User: An aspartate near the end of this target, a bacterial DUF4143 domain-containing protein, sits beside a greasy helix face. How does my nanobody meet it?

Target: MDYASAEIDLILEFHGNEKWAIEIKHSSSPKISKGFYIASADIKPHQMFVVYSGSDQFSMGNDIKAISLMGLMHKIIEMDKD

Starting nanobody: QVQLVESGGGLVQAGGSLRLSCAASGRIFRILAMGWFRQAPGKERESVAAIKWDGGTTHYADSVKGRFTISRDNSKNTVYLQMNSLKPEDTAVYYCAAILWFPRTGTFEALYWGQGTQVTVSS

Predicted starting complex, target first:
């Protein structure tokens, strides 16, 4: 594992080689770090999430979604059922 | 879907040892961190130990450091807790959990829990 993978807080790999890259922020107004962008280019995840302190799910551009922790947990459980 | 089944609990004298096992079924074991938690009567459930999916990063509660060792065998879909130098205050129901572990915040969020196994340490 190179340093690029160390810049992503959590990588999940589901059945069918579907990968999610997840960054955690302590802000209600999340920003995407440069390190997350760089590491994601190497990993090429199918989904990219920024977990933040707000309740809404919304697009941050570049196929990255802001999501609450509870929203992320719900999505993981739904993926596992398949 | 993940099912987690703990085993290895029982009654042991203070100073003794037990090894807990958690057999996992389903795909999620290979992508999540795994942890052991415990709950004594009248107390809140607390984290004991955690291990990342690749086995490279572990965490231990201060109260068990040097006495307990978490490990995992991904070929058997099993996580272990070796408990040495047991004390009466280690008496609790021990739970295996599949967790999201966020090292930068130091938090664990459990998605799945096992049924629990009783550990009783007599003086």
């Amino acid at each position: 594992m190179d340093y690029a993978s160390a810049e992503i807080d959590l990588i999940l790999e589901f059945h069918g080689n579907e990968k999610w890259a997840i960054e955690i922020k302590h802000s209600s107004s999340p920003k995407i770090s440069k390190g997350f962008y760089i590491a994601s280019a190497d990993i090429k995840p199918h989904q990219m999430f920024v977990v933040y302190s707000g309740s809404d799910q919304f697009s941050m551009g570049n196929d990255i979604k802001a999501i609450s922790l509870m929203g992320l947990m719900h999505k993981i459980i739904e993926m596992d059922k398949d | 879907q993940v099912q987690l089944v703990e085993s290895g609990g029982g009654l042991v004298q203070a100073g003794g040892s037990l090894r807990l096992s958690c057999a996992a079924s389903g795909r999620i074991f290979r992508i999540l961190a795994m942890g052991w938690f415990r709950q004594a009567p009248g107390k809140e459930r607390e984290s004991v130990a955690a291990i990342k999916w690749d086995g490279g990063t572990t965490h231990y509660a201060d109260s068990v450091k040097g006495r307990f060792t978490i490990s995992r065998d991904n070929s058997k879909n099993t996580v272990y807790l070796q408990m040495n130098s047991l004390k009466p205050e280690d008496t609790a129901v021990y739970y295996c959990a599949a967790i999201l572990w966020f090292p930068r915040t130091g938090t664990f969020e459990a998605l799945y829990w096992g049924q629990g196994t009783q550990v009783t340490v007599s003086s």

Expert: That is the target's D80, numbering each chain sequentially rather than by an antibody scheme. The binder hydrogen-bonds to it through Y112 and the backbone of V2, while CDR1 and CDR3 cover nearby hydrophobic residues. All structures and binding outcomes here are computed, not measured.

User: With that design as parent, how does F102Y change affinity?

Expert: It probably lowers it. In CDR3, F102 rests against the target's L10 and I24, whereas the variant has no reliable placement. The added hydroxyl may be unwelcome among those nonpolar side chains.

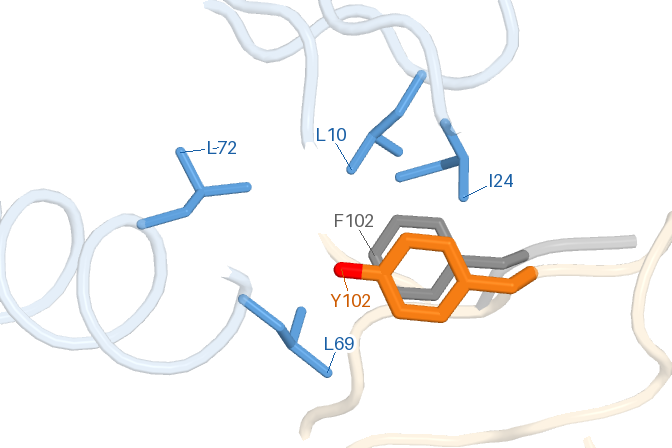
F102Y overlaid on the parent's pose near target L10, I24, L69 and L72, with the old side chain gray, the new one orange and target residues blue. These views use one predicted model apiece and draw its polar contacts as dashes; the description keeps to bonds found in a majority of the models.

User: Can you tell me whether L100I damages the interface?

Expert: Yes, binding likely suffers. L100, also in CDR3, bridges the target's strand residue L10 and helix residue I76. With isoleucine the docking is uncertain. It is just as greasy but branches nearer the backbone, so shape may matter.

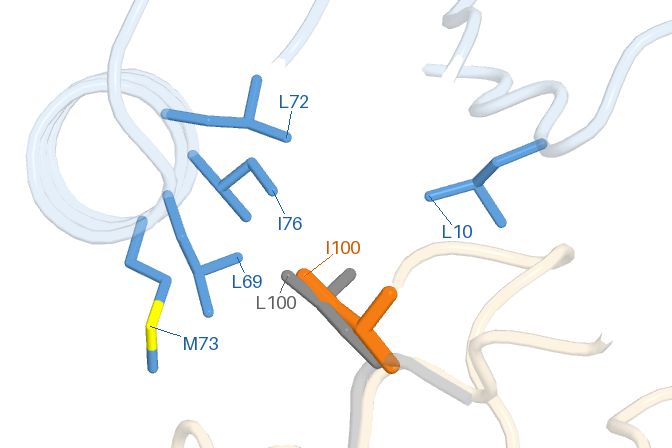
L100I near target L10, L69, L72, M73 and I76.

User: Should I prioritize R27L+Y112Q?

Expert: No, predicted binding falls. In the parent, CDR1's R27 leans on target H15 and CDR3's Y112 hydrogen-bonds to target D80. Shorter replacements might miss both, but no dependable pose emerges, and neither swap can be singled out.

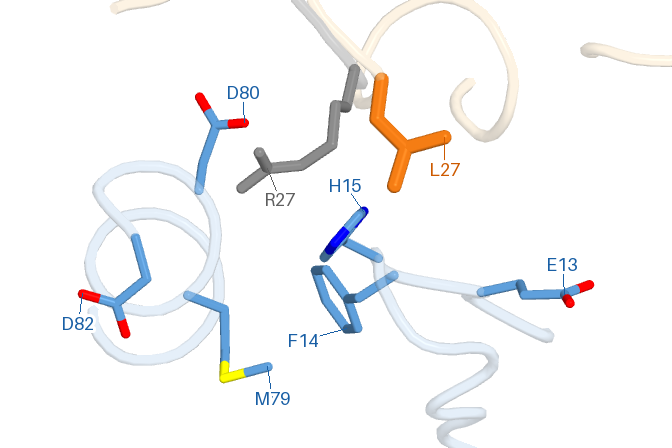
R27L overlaid on the parent's pose near target F14, H15 and D80.

User: What does R27G+L100V do to affinity?

Expert: It probably weakens it. Glycine removes the side chain touching target H15, and valine shortens the one between target L10 and I76. The variant's position is unresolved, so lost packing is only an inference.

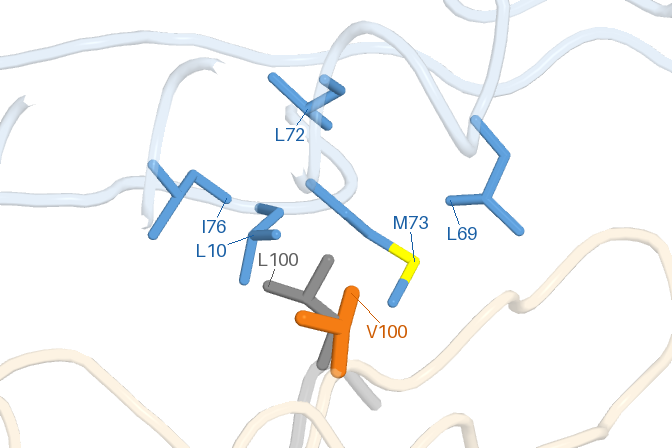
L100V overlaid on the parent's pose near target L10, M73 and I76.

User: Does K52N+W53S+T57S+P103Y harm the interface?

Expert: No, it likely benefits binding greatly. CDR3's P103 only grazes target D9. Y103 lies against the target's D2, Y3, A4 and L10, hydrogen-bonds to D2 and pairs backbones with D9. Unlike proline, tyrosine has a backbone NH to donate, which may help.

The three CDR2 positions have no lasting contact in the parent. Now S53 touches target M1 and hydrogen-bonds with D2, N52 brushes D2, and S57 stays clear. Small polar residues may let the target's N-terminus approach, though the credit belongs to the group. This becomes the parent.

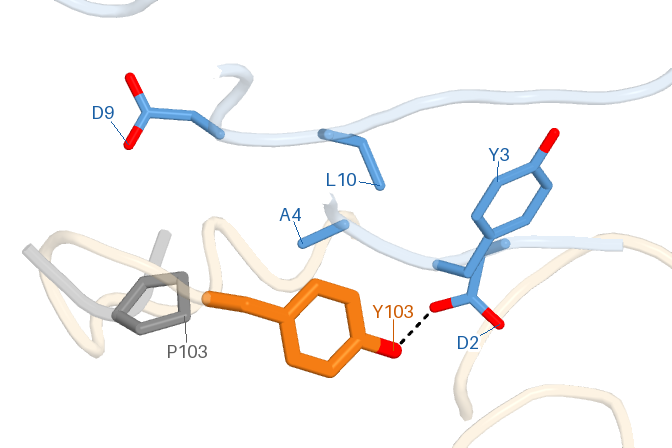
P103Y near target D2, Y3, A4, D9 and L10.

User: Is F102L worth prioritizing?

Expert: No, predicted binding falls sharply. F102 now spans the target's L10, I24 and L69, while leucine keeps only I24. Neighboring Y103 also loses its backbone bond to target D9. Together with F102Y, this suggests the pocket suits a purely nonpolar ring.

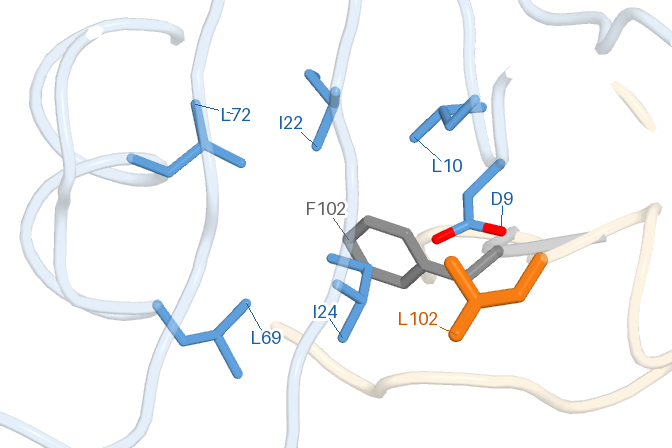
F102L near target L10, I24 and L69.

User: How does I31S+E109Q affect affinity?

Expert: It probably raises it. CDR1's I31 touches target M1 and F14 and pairs backbones with D2. Serine keeps F14 and instead hydrogen-bonds to the target backbone at E13. In CDR3, Q109 retains glutamate's contact with target L69 and adds M73, and a neutral amide plausibly suits those greasy residues better than a charge. Either swap could be responsible, and both pass into the new parent.

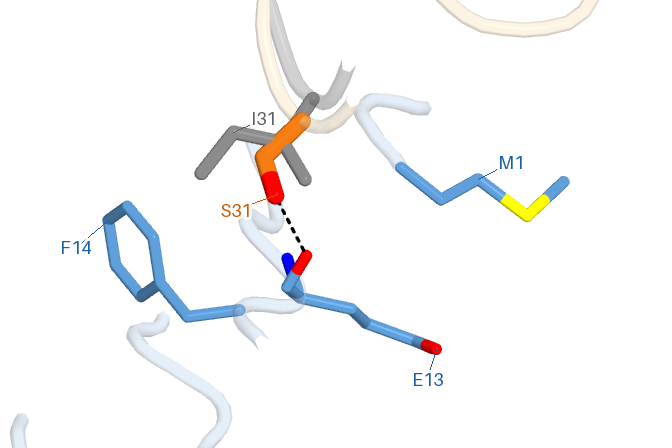
I31S near target M1, E13 and F14.

User: Would L100F damage the interface?

Expert: Yes, binding likely suffers badly. Leucine fits between target L10 and I76, but the phenylalanine variant cannot be placed with confidence. The ring may be too bulky for that space.

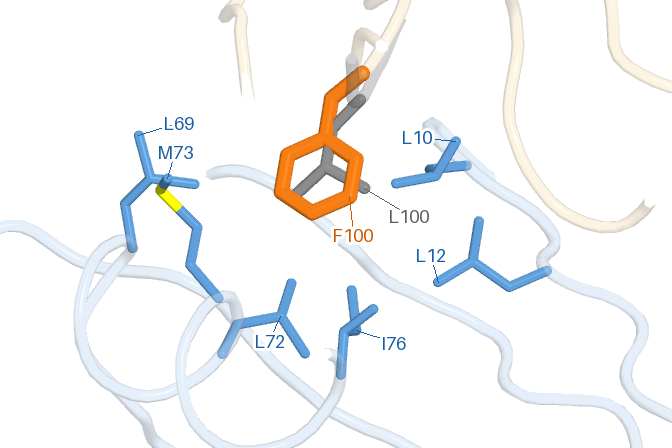
L100F near target L10, L12, L72 and I76.

User: Should I make I28Y+R30H+S31P+R104K a priority?

Expert: No, predicted binding drops steeply. In the parent's CDR1, I28 nestles against the target's F14, I76, M79 and D80, R30 skims M1, and S31 bonds to the E13 backbone. CDR3's R104 hydrogen-bonds to the target backbone at A6 and E7 and forms a salt bridge with E23. Proline loses serine's hydrogen-bond donors, and lysine lacks arginine's broad bonding head, but without a trustworthy pose the cause stays open.

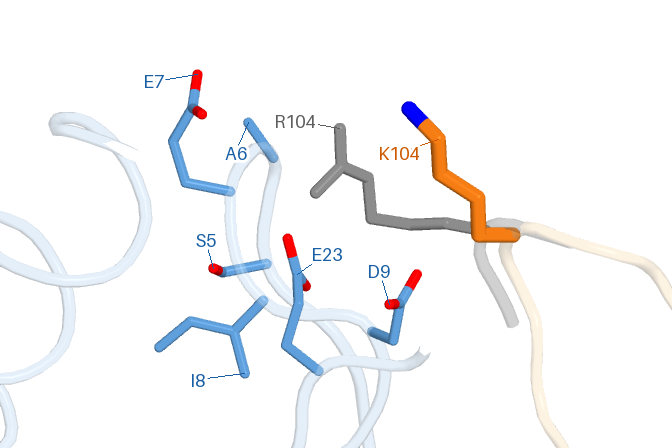
R104K overlaid on the parent's pose near target A6, E7, D9 and E23.

User: How does L32D+D54G change affinity?

Expert: It probably lowers it greatly, which the local contacts hardly explain. CDR1's L32 only brushes target D2 and L12, and aspartate brushes M1 and D2. Glycine gives up a faint touch between CDR2's D54 and target M1. Farther away, the binder's V2 and R27 lose their backbone bonds to target D80, so CDR1 may shift.

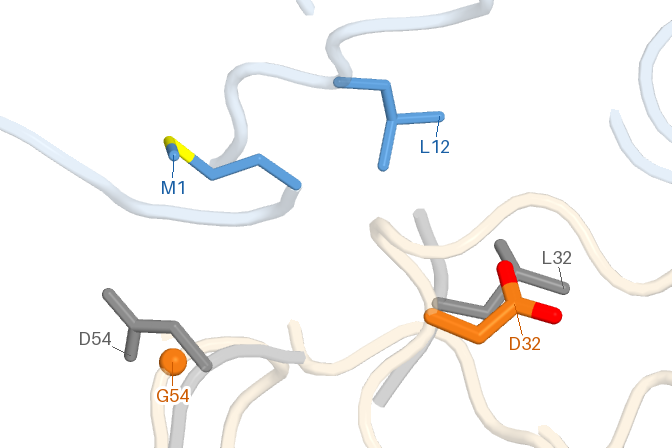
L32D and D54G near target M1 and L12.

User: Can you tell whether L111Y+Y112Q hurts the interface?

Expert: Yes, binding likely suffers heavily. At the end of CDR3, Y111 extends leucine's contact with target M73 to I76 and I77. Q112 keeps target I77 but loses tyrosine's packing and hydrogen bond with D80. Elsewhere, L100 leaves target L10, and N52 and Y103 lose bonds to the target backbone. Extra contact on the helix may come at the expense of the overall fit.

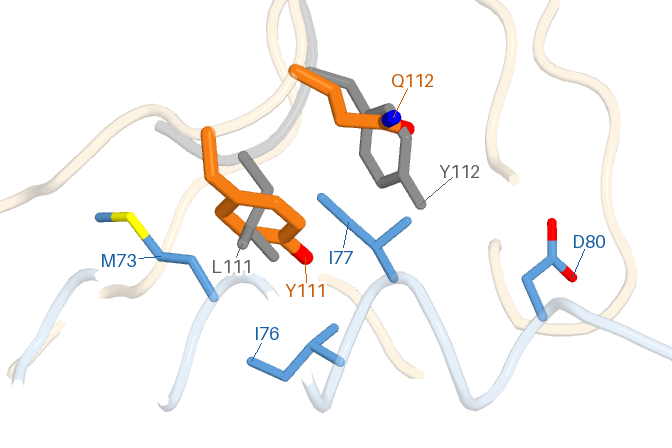
L111Y and Y112Q near target M73, I76, I77 and D80.

User: Does D54H+L100V deserve priority?

Expert: No, predicted binding is much weaker. H54 loses aspartate's slight contact with target M1. V100 touches target M73 instead of L10 and I76, and R27 lets go of target D80. Valine may be too short to bridge strand and helix, though this round does not isolate it.

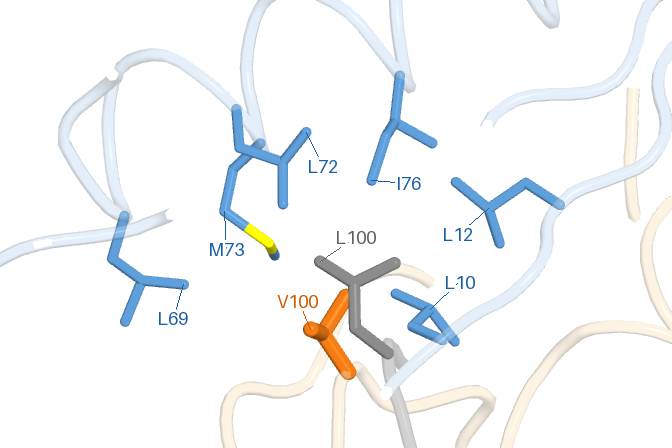
L100V near target L10, M73 and I76.

User: What does L100K do to affinity?

Expert: It probably cuts it sharply. Leucine's contacts with target L10 and I76 give way to an uncertain pose. Lysine would bring a charge into a hydrophobic patch, which is usually costly.

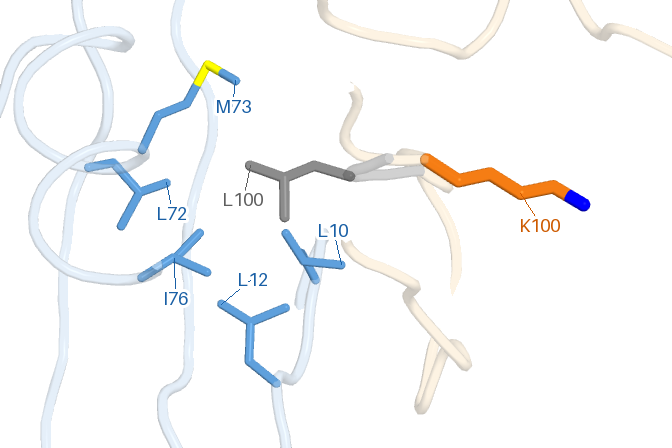
L100K near target L10, L12, L72 and I76.

User: Does G26L+R27I+I28P+L111R damage the interface?

Expert: Yes, binding likely suffers severely. In the parent, G26 grazes target D80, R27 and I28 bond to it through their backbones, and R27 also bonds to target H15. L111 rests on target M73. Proline cannot donate a backbone hydrogen bond, and arginine puts charge by the greasy helix. Either could hurt, but the modeling settles on no pose to check.

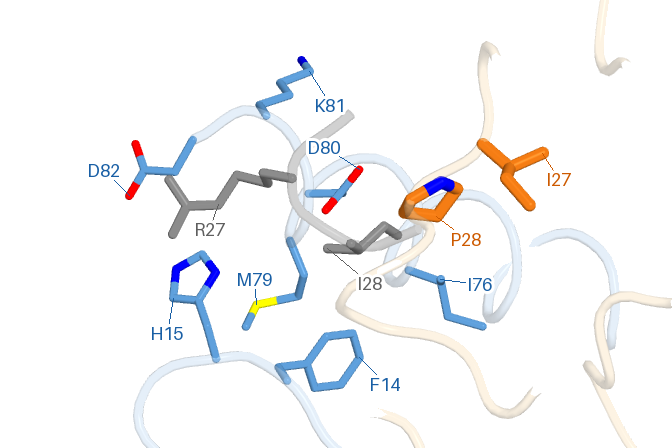
I28P and R27I near target F14, H15, I76, M79 and D80.

User: Should I prioritize Y103K+Q109V?

Expert: No, predicted binding falls. K103 merely skims target D9, giving up tyrosine's packing and its bonds to D2 and D9. CDR2 also loses contacts with target M1 and D2. V109 keeps glutamine's partners, target L69 and M73, so the missing ring is the likelier cause. A positive charge near acidic residues seems a poor substitute.

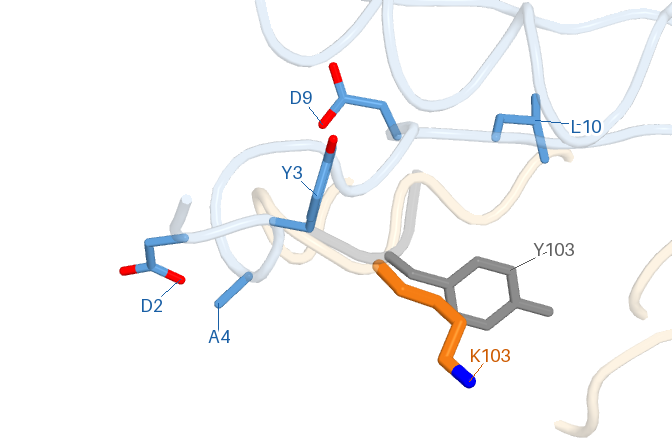
Y103K near target D2, Y3, A4, D9 and L10.

User: How does G26L alone change affinity?

Expert: It probably raises it. Leucine, like glycine, only brushes target D80, so direct contact does not explain the gain. The binder's R30 gains a backbone pairing with target M1, while V2 loses its bond to target D80 and R27 leaves H15. Replacing flexible glycine may reshape CDR1. This swap is kept.

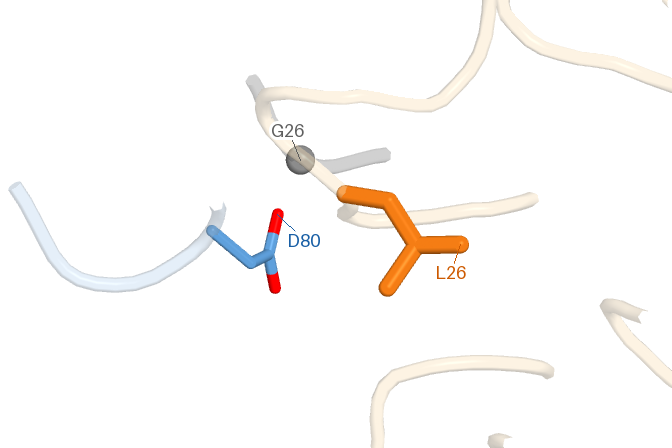
G26L near target D80.

User: Which design comes out best overall?

Expert: The one carrying G26L+I31S+K52N+W53S+T57S+P103Y+E109Q. It is predicted to bind far better than the start, with a confidently modeled interface.

Final nanobody: QVQLVESGGGLVQAGGSLRLSCAASLRIFRSLAMGWFRQAPGKERESVAAINSDGGSTHYADSVKGRFTISRDNSKNTVYLQMNSLKPEDTAVYYCAAILWFYRTGTFQALYWGQGTQVTVSS

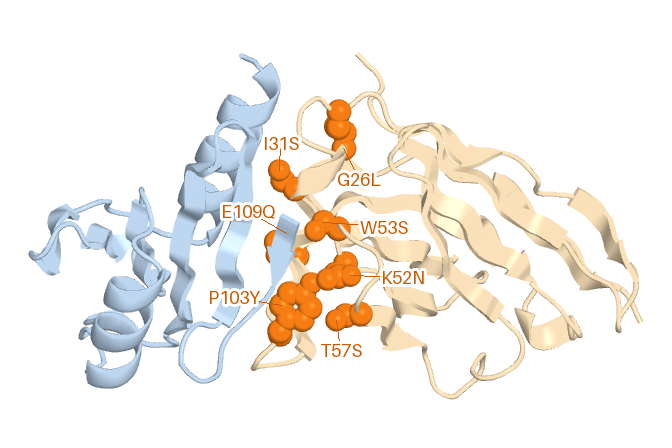
The final complex, with the target pale blue, the binder pale orange and side chains that differ from the start as orange spheres.

User: What does this target want from a binder?

Expert: The predictions favor a closely fitted hydrophobic center, with leucine at binder position 100 between target L10 and I76, and phenylalanine at 102 against target L10, I24 and L69. Every replacement tried at either position fares worse, even the conservative ones.

Around that center, the evidence comes mostly from combined swaps. The target's N-terminal stretch appears to suit the binder's Y103 ring and small polar N52 and S53, with R104 bonding to the adjoining loop. Along the target helix, the favored designs place neutral Q109 and hydrophobic I28 and L111, and hold D80 through Y112 and the backbones of R27 and I28. They also have a small hydrogen-bonding serine at binder position 31 and leucine at 26, whose benefit seems indirect.

The predictions argue against charge or altered shape in the center and, less certainly, against prolines in CDR1, an acid at binder position 32, or giving up the tyrosines at 103 and 112.